Designing a minibinder against a Taibaiella gliding motility-associated-like protein

A site built largely from beta strands poses a double chemical problem: exposed backbone needs hydrogen-bond partners, while neighbouring nonpolar side chains need cover that does not strand nearby charges. Here a 65-residue minibinder meets such a site on the gliding motility-associated-like protein from Taibaiella. All structures and binding outcomes described here come from computation, not measurement.

Target sequence: MRNKIVLAFFTAVISSTAFAQQEQSVSSCTDKVMHAELVSLDKSFEQQGFSVIMFNSMSMPSGSYVPVQLNMEQGKMYQINFLASKDFQQYNLTLIDKDRKKLINKKVKQGGSNRLSESFAAPYTGNYIIVLSQKVKGQPEACGGISILKSK

Starting binder: MKEKERRKEIDEAIKEMLDFYKEMGLPLSEKGRTYWFLFLNDGKQFEIRIKKTKDGKLYVEVYEN

Initially, the binder's first strand pairs with target Pro67 and Gln69, while its helix lies against target Ile96, Arg100 and Ile129. Each mutant is made from, and compared with, the reference, meaning the best design so far. Changes are always in the binder.

1. What follows from changing Ala13 to Phe, Glu16 to Ser and Val60 to Leu? The mutant ranks far lower. In the reference helix, Ala13's backbone hydrogen-bonds to target Gln69 and Glu16 forms a salt bridge with target Arg100. Crowding or lost pairing may contribute, but no reliable complex emerges.

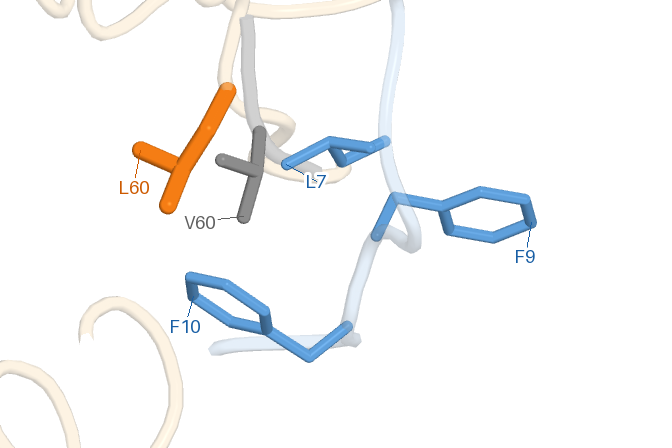
Val60 to Leu, with the old side chain gray, the new one orange, and target Leu7, Phe9 and Phe10 blue. These views use one predicted model apiece and draw its polar contacts as dashes; only those that persist from model to model count as bonds in the text.

2. How do Leu38 to Asn, Gln45 to Val and Glu64 to Ile fare, one in each strand? Predicted affinity falls. The binder shifts, and Asn38 pairs with the backbone of target Pro67 and Gln69. Binder Trp36 loses both those partners, perhaps outweighing the new contacts.

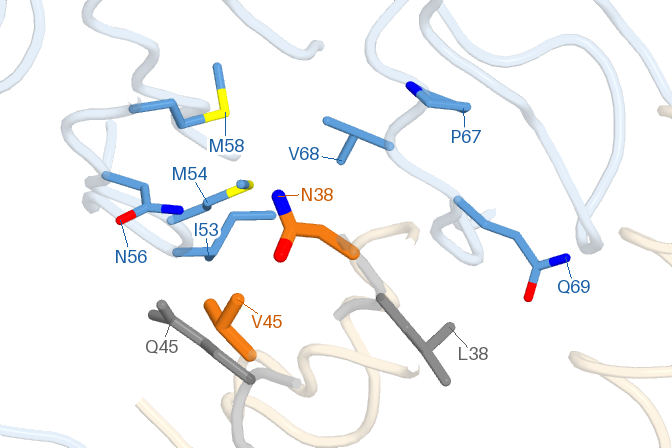
Leu38 to Asn and Gln45 to Val, with target Met54, Pro67, Val68 and Gln69.

3. What about Phe20 to Leu, Glu23 to Pro and Glu64 to Asp? The predicted loss is large, and the binder's placement is uncertain. Phe20 normally covers target Ile96, Ile129 and Val131. Proline removes the salt bridge to target Arg100 and probably distorts the helix.

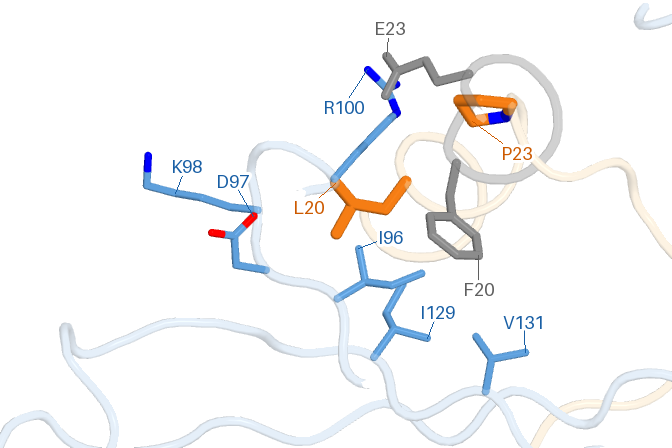
Phe20 to Leu and Glu23 to Pro, with target Ile96, Arg100 and Val131.

4. Where do Ile14 to Pro, Phe39 to Leu and Tyr63 to Arg leave the design? It ranks far lower, without a dependable bound model. The reference's Phe39 rests against target Met54 and Leu70, but another helical proline is also a plausible cause.

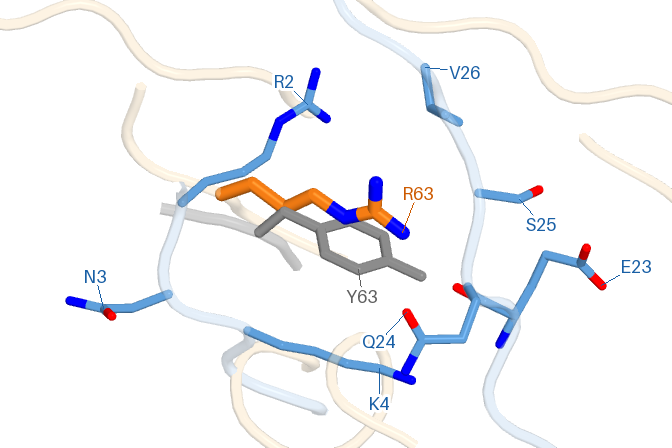
Tyr63 to Arg, overlaid on the reference pose, with target Lys4, Glu23 and Gln24.

5. What happens with Met17 to Gln, Glu23 to Lys and Leu38 to Asp? Predicted affinity falls sharply, and no clear binding mode remains. Met17 fits against target Pro67 and Ile129, which may disfavor a polar replacement, while lysine reverses the charge facing target Arg100.

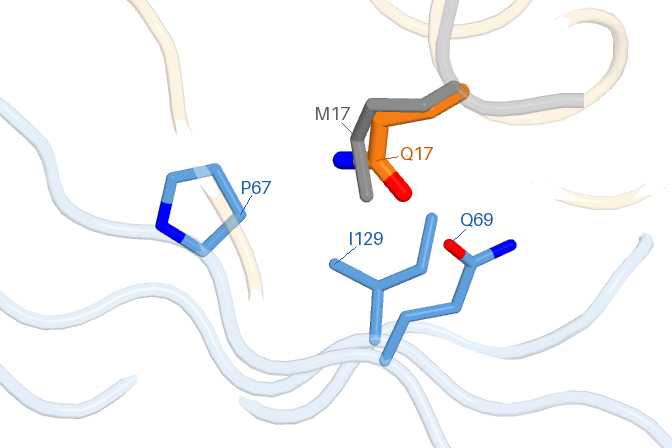
Met17 to Gln, overlaid on the reference pose, with target Pro67, Gln69 and Ile129.

6. How do Phe20 to Val, Trp36 to Phe and Gln45 to Asn compare? This mutant ranks higher and becomes the reference. Val20 keeps target Ile96 and Arg100, and Phe36 keeps target Pro67, though both shed other contacts. Smaller side chains may let the strands settle: binder Tyr35 now reaches target Ser27, and binder Phe37 target Asn56.

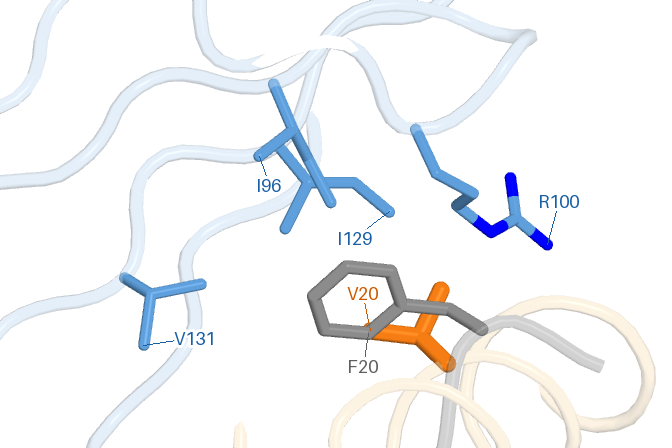
Phe20 to Val, with target Ile96, Arg100, Ile129 and Val131.

7. What comes of Leu38 to Ala, Phe46 to Asn and Glu47 to Phe? The result is a far poorer predicted binder that cannot be placed reliably. Leu38 ordinarily touches target Gln69, and Glu47 pairs with target Arg2. Phe46 lacks a steady target partner, so it may support the binder's fold.

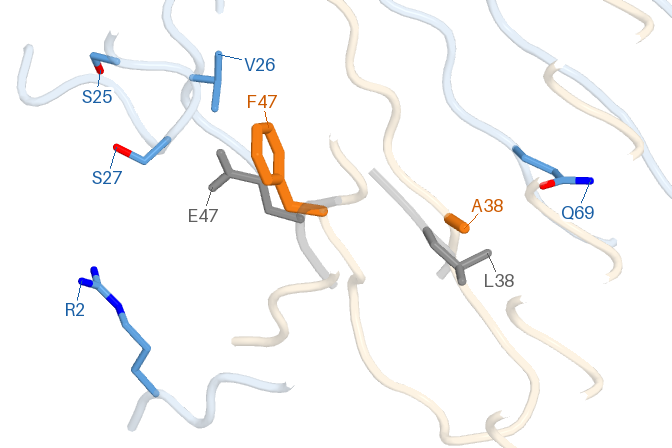
Glu47 to Phe and Leu38 to Ala, with target Arg2, Ser25, Ser27 and Gln69.

8. And Glu16 to Lys, Phe46 to Tyr and Val60 to Leu? Together they bring a large predicted loss. Lysine cannot replace Glu16's salt bridge to target Arg100, but without a trustworthy complex, the two strand changes are equally suspect.

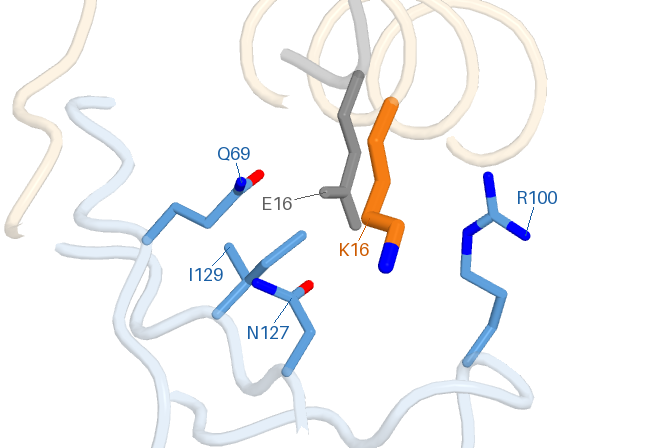
Glu16 to Lys, with target Gln69, Arg100 and Asn127.

9. What do Phe36 to Leu, Arg49 to Leu and Tyr63 to Met do? The mutant ranks far lower, with its position unresolved. These strand residues contact target Pro67, Val26 and Glu23, respectively, in the reference. Losing two rings and Tyr63's hydrogen bond may loosen the fit.

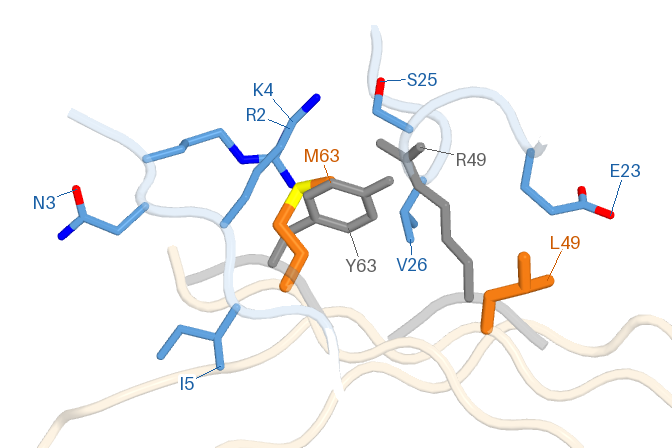
Tyr63 to Met and Arg49 to Leu, with target Glu23, Ser25 and Val26.

10. What follows from Met24 to Phe, Phe39 to Gln and Arg49 to His? Predicted affinity rises sharply, and all three carry forward. On the helix, Phe24 presses against target Ile96, which methionine only grazes. Gln39 gives up target Met54 but keeps its strand pairing and hydrogen-bonds to target Ile53's backbone, as binder Asn45 now does too. His49 retains target Val26. Fuller packing and satisfied backbone groups plausibly share the credit.

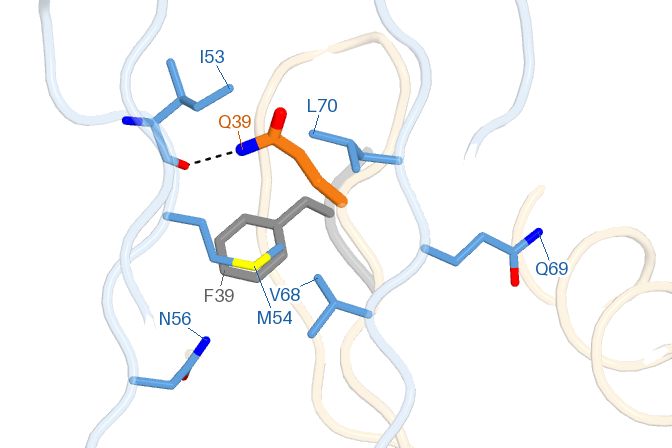
Phe39 to Gln, with target Ile53, Met54 and Gln69.

11. How do Asp11 to Glu, Val20 to Glu and Asn45 to Phe fare? They rank far lower, yielding no credible complex. Glu20 would put charge beside nonpolar target Ile96, and Phe45 cannot reproduce asparagine's hydrogen bond to target Ile53. Either could be costly.

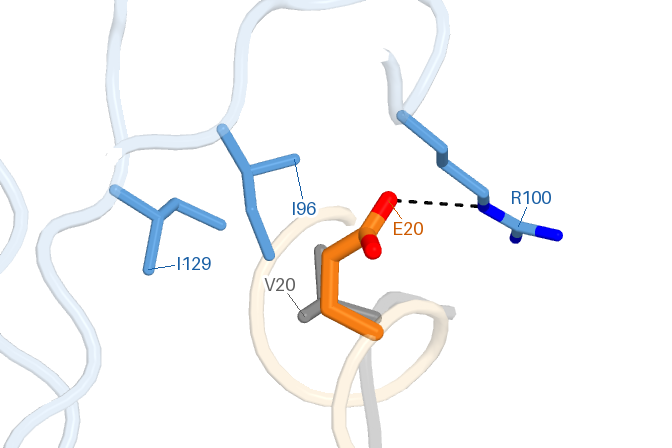
Val20 to Glu, with target Ile96, Arg100 and Ile129.

12. What if the third strand takes Val60 to Ile, Glu61 to Asp and Val62 to Ile? The ranking is about level, so the reference stays. Both isoleucines reach target Phe10, and Asp61 forms a salt bridge with target Lys4. Backbone bonds to target Ile5 and Leu7 disappear, suggesting an even trade.

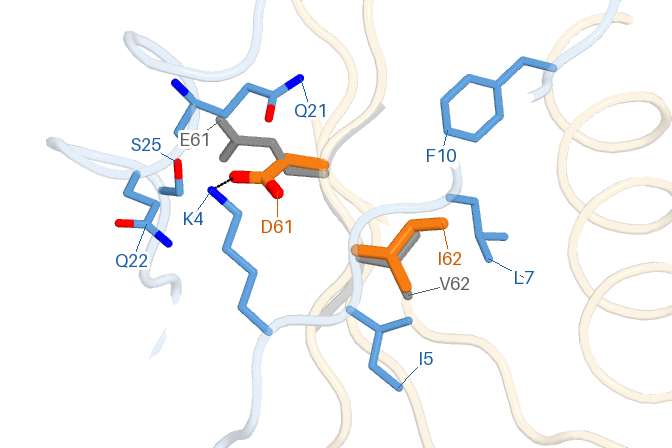
Glu61 to Asp and Val62 to Ile, with target Lys4, Ile5 and Phe10.

13. What about Glu16 to Arg, Phe36 to Met and Glu47 to Val? Predicted affinity is essentially unchanged, and the reference stands. Salt bridges to target Arg100 and Arg2 go, but Arg16 hydrogen-bonds to target Gln69 and Asn127, and Met36 adds contact with that glutamine. Neither bridge appears indispensable.

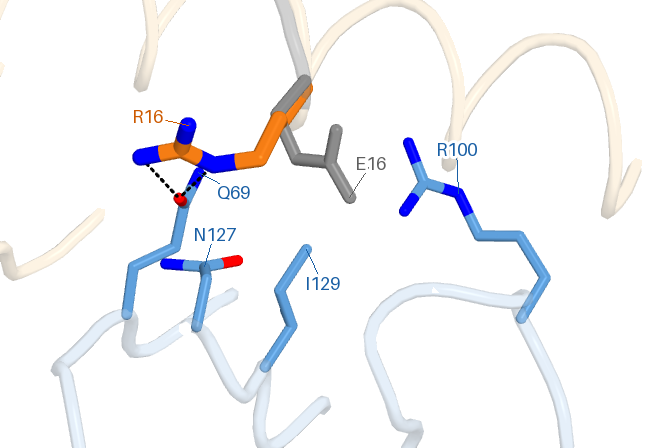
Glu16 to Arg, with the old binder overlaid on the new pose, beside target Gln69, Arg100 and Asn127.

14. Where do Tyr35 to Phe, Glu47 to Tyr and Tyr59 to Phe lead? They give a poorer predicted binder in a shifted position. Phe35 lacks the hydroxyl that bonds to target Ser59's backbone, while Tyr47 merely touches target Ser25 and Ser27. Packing may not repay the combined loss of polar bonds.

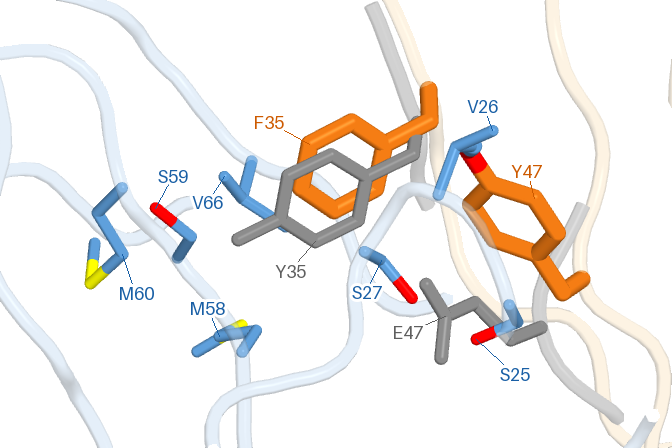
Tyr35 to Phe and Glu47 to Tyr, with target Ser25, Ser27 and Ser59.

15. How do Leu26 to Arg, Phe36 to Tyr and Gln39 to Arg compare? The mutant ranks lower. From its loop, Arg26 adds a hydrogen bond to target Gly63's backbone, Tyr36 keeps target Pro67, and Arg39 gains target Met54 and Leu70. These contacts do not explain the decline.

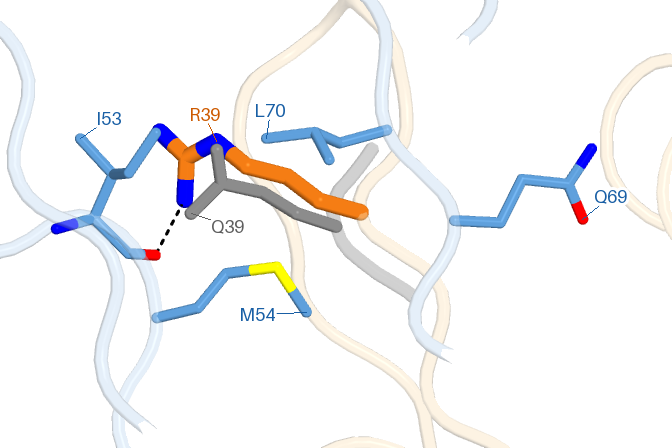
Gln39 to Arg, with target Ile53, Met54, Gln69 and Leu70.

16. What comes of Glu3 to Val, Ile10 to Lys and Phe46 to His? Predicted affinity falls steeply. None holds the target firmly before or after, yet binder Arg7, Asn41 and Asn45 lose target Leu7, Asn71 and Ile53, respectively. Replacing two nonpolar residues may disturb the binder's core.

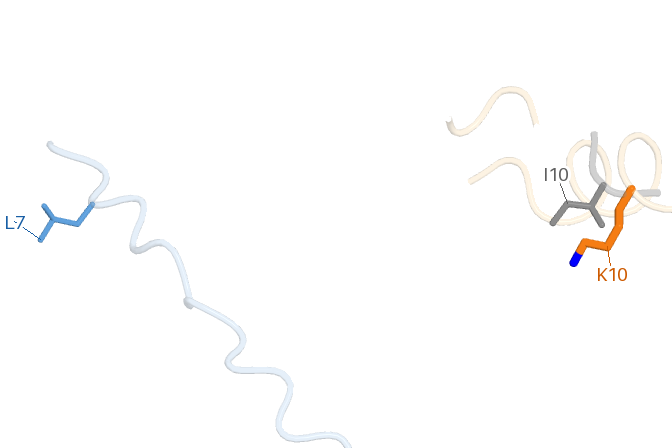
Ile10 to Lys, with target Leu7.

17. And Glu23 to Asp, Tyr35 to Ala and Glu61 to Lys? The outcome is a predicted loss. Asp23 preserves the bridge to target Arg100, and Lys61 finds target Phe19 and Gln21. Ala35, however, loses target Val66 and the bond to target Ser59, a likely cost.

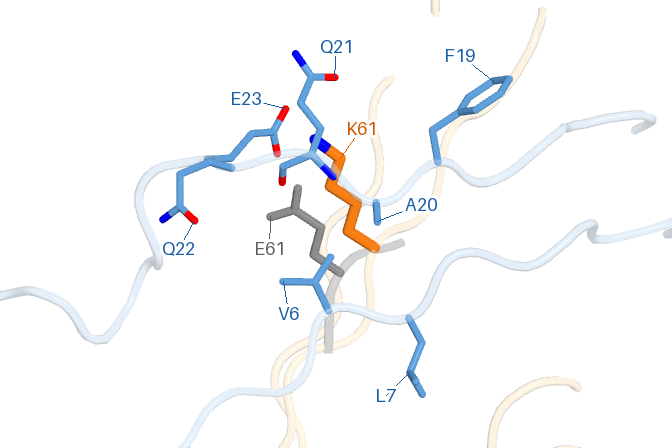
Glu61 to Lys, with target Val6, Phe19 and Gln21.

18. What happens with Glu3 to Ser, Lys57 to Pro and Glu61 to Ala? This is a poorer predicted binder. Ala61 drops glutamate's contact with target Val6, and binder Arg7 leaves target Leu7. Pro57 has no lasting target partner but may strain the third strand.

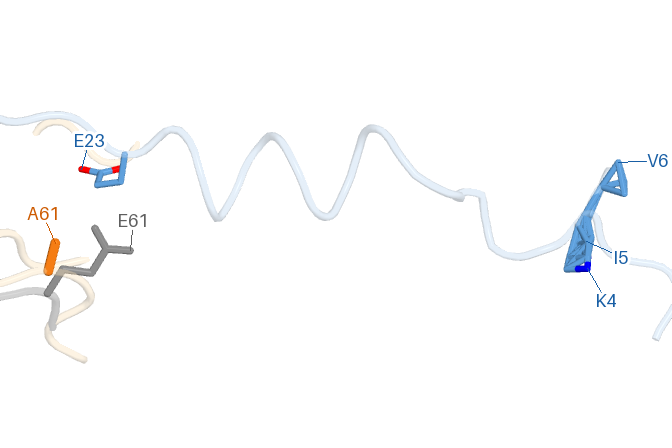
Glu61 to Ala, with target Lys4, Val6 and Glu23.

19. What do Leu26 to Tyr, Glu47 to Leu and Glu64 to His do? They bring a predicted gain and are kept. Tyr26 retains target Tyr65 and adds target Val131, while His64 keeps its backbone pairing with target Asn3 and leans against target Ile5. Leu47 trades its polar bonds for packing against target Arg2. Broader surface contact may outweigh the lost bonds.

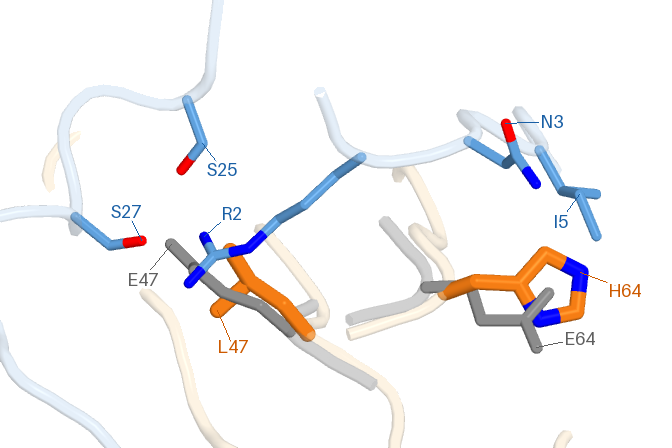
Glu47 to Leu and Glu64 to His, with target Arg2, Asn3 and Ile5.

Mutant 19, which includes the changes from mutants 6 and 10, is the best overall. It ranks far higher than the start, and its interface is predicted with confidence.

Final binder: MKEKERRKEIDEAIKEMLDVYKEFGYPLSEKGRTYFFLQLNDGKNFLIHIKKTKDGKLYVEVYHN

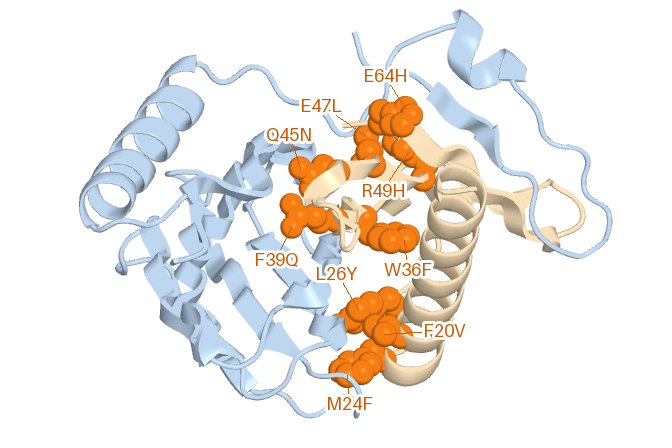
The final complex, with the target pale blue, the binder pale orange and side chains that differ from the start as orange spheres.

Because changes come in groups, preferences at single positions are inferences. The predictions favor a first strand paired with target Pro67 and Gln69 through binder Phe37 and Gln39. Around that pairing, they favor Phe36, Leu38, a Tyr35 that both packs and hydrogen-bonds, and amides at binder positions 39 and 45 facing target Ile53's backbone.

On the binder's helix and adjoining loop, the preferred combination is Met17, a compact Val20 and aromatics at 24 and 26, covering target Tyr65, Ile96, Ile129 and Val131. An acid at binder position 23 suits target Arg100, whereas positions 16 and 47 can do without one. The third strand pairs with target Asn3 and Ile5 through binder His64 and Val62.

The predictions disfavor mutants with proline in the binder's helix or third strand, polar replacements at 10, 17 or 20, or loss of Tyr35, Leu38 or Tyr63. They also favor keeping binder Phe46, which may hold the binding surface in shape without steadily touching the target.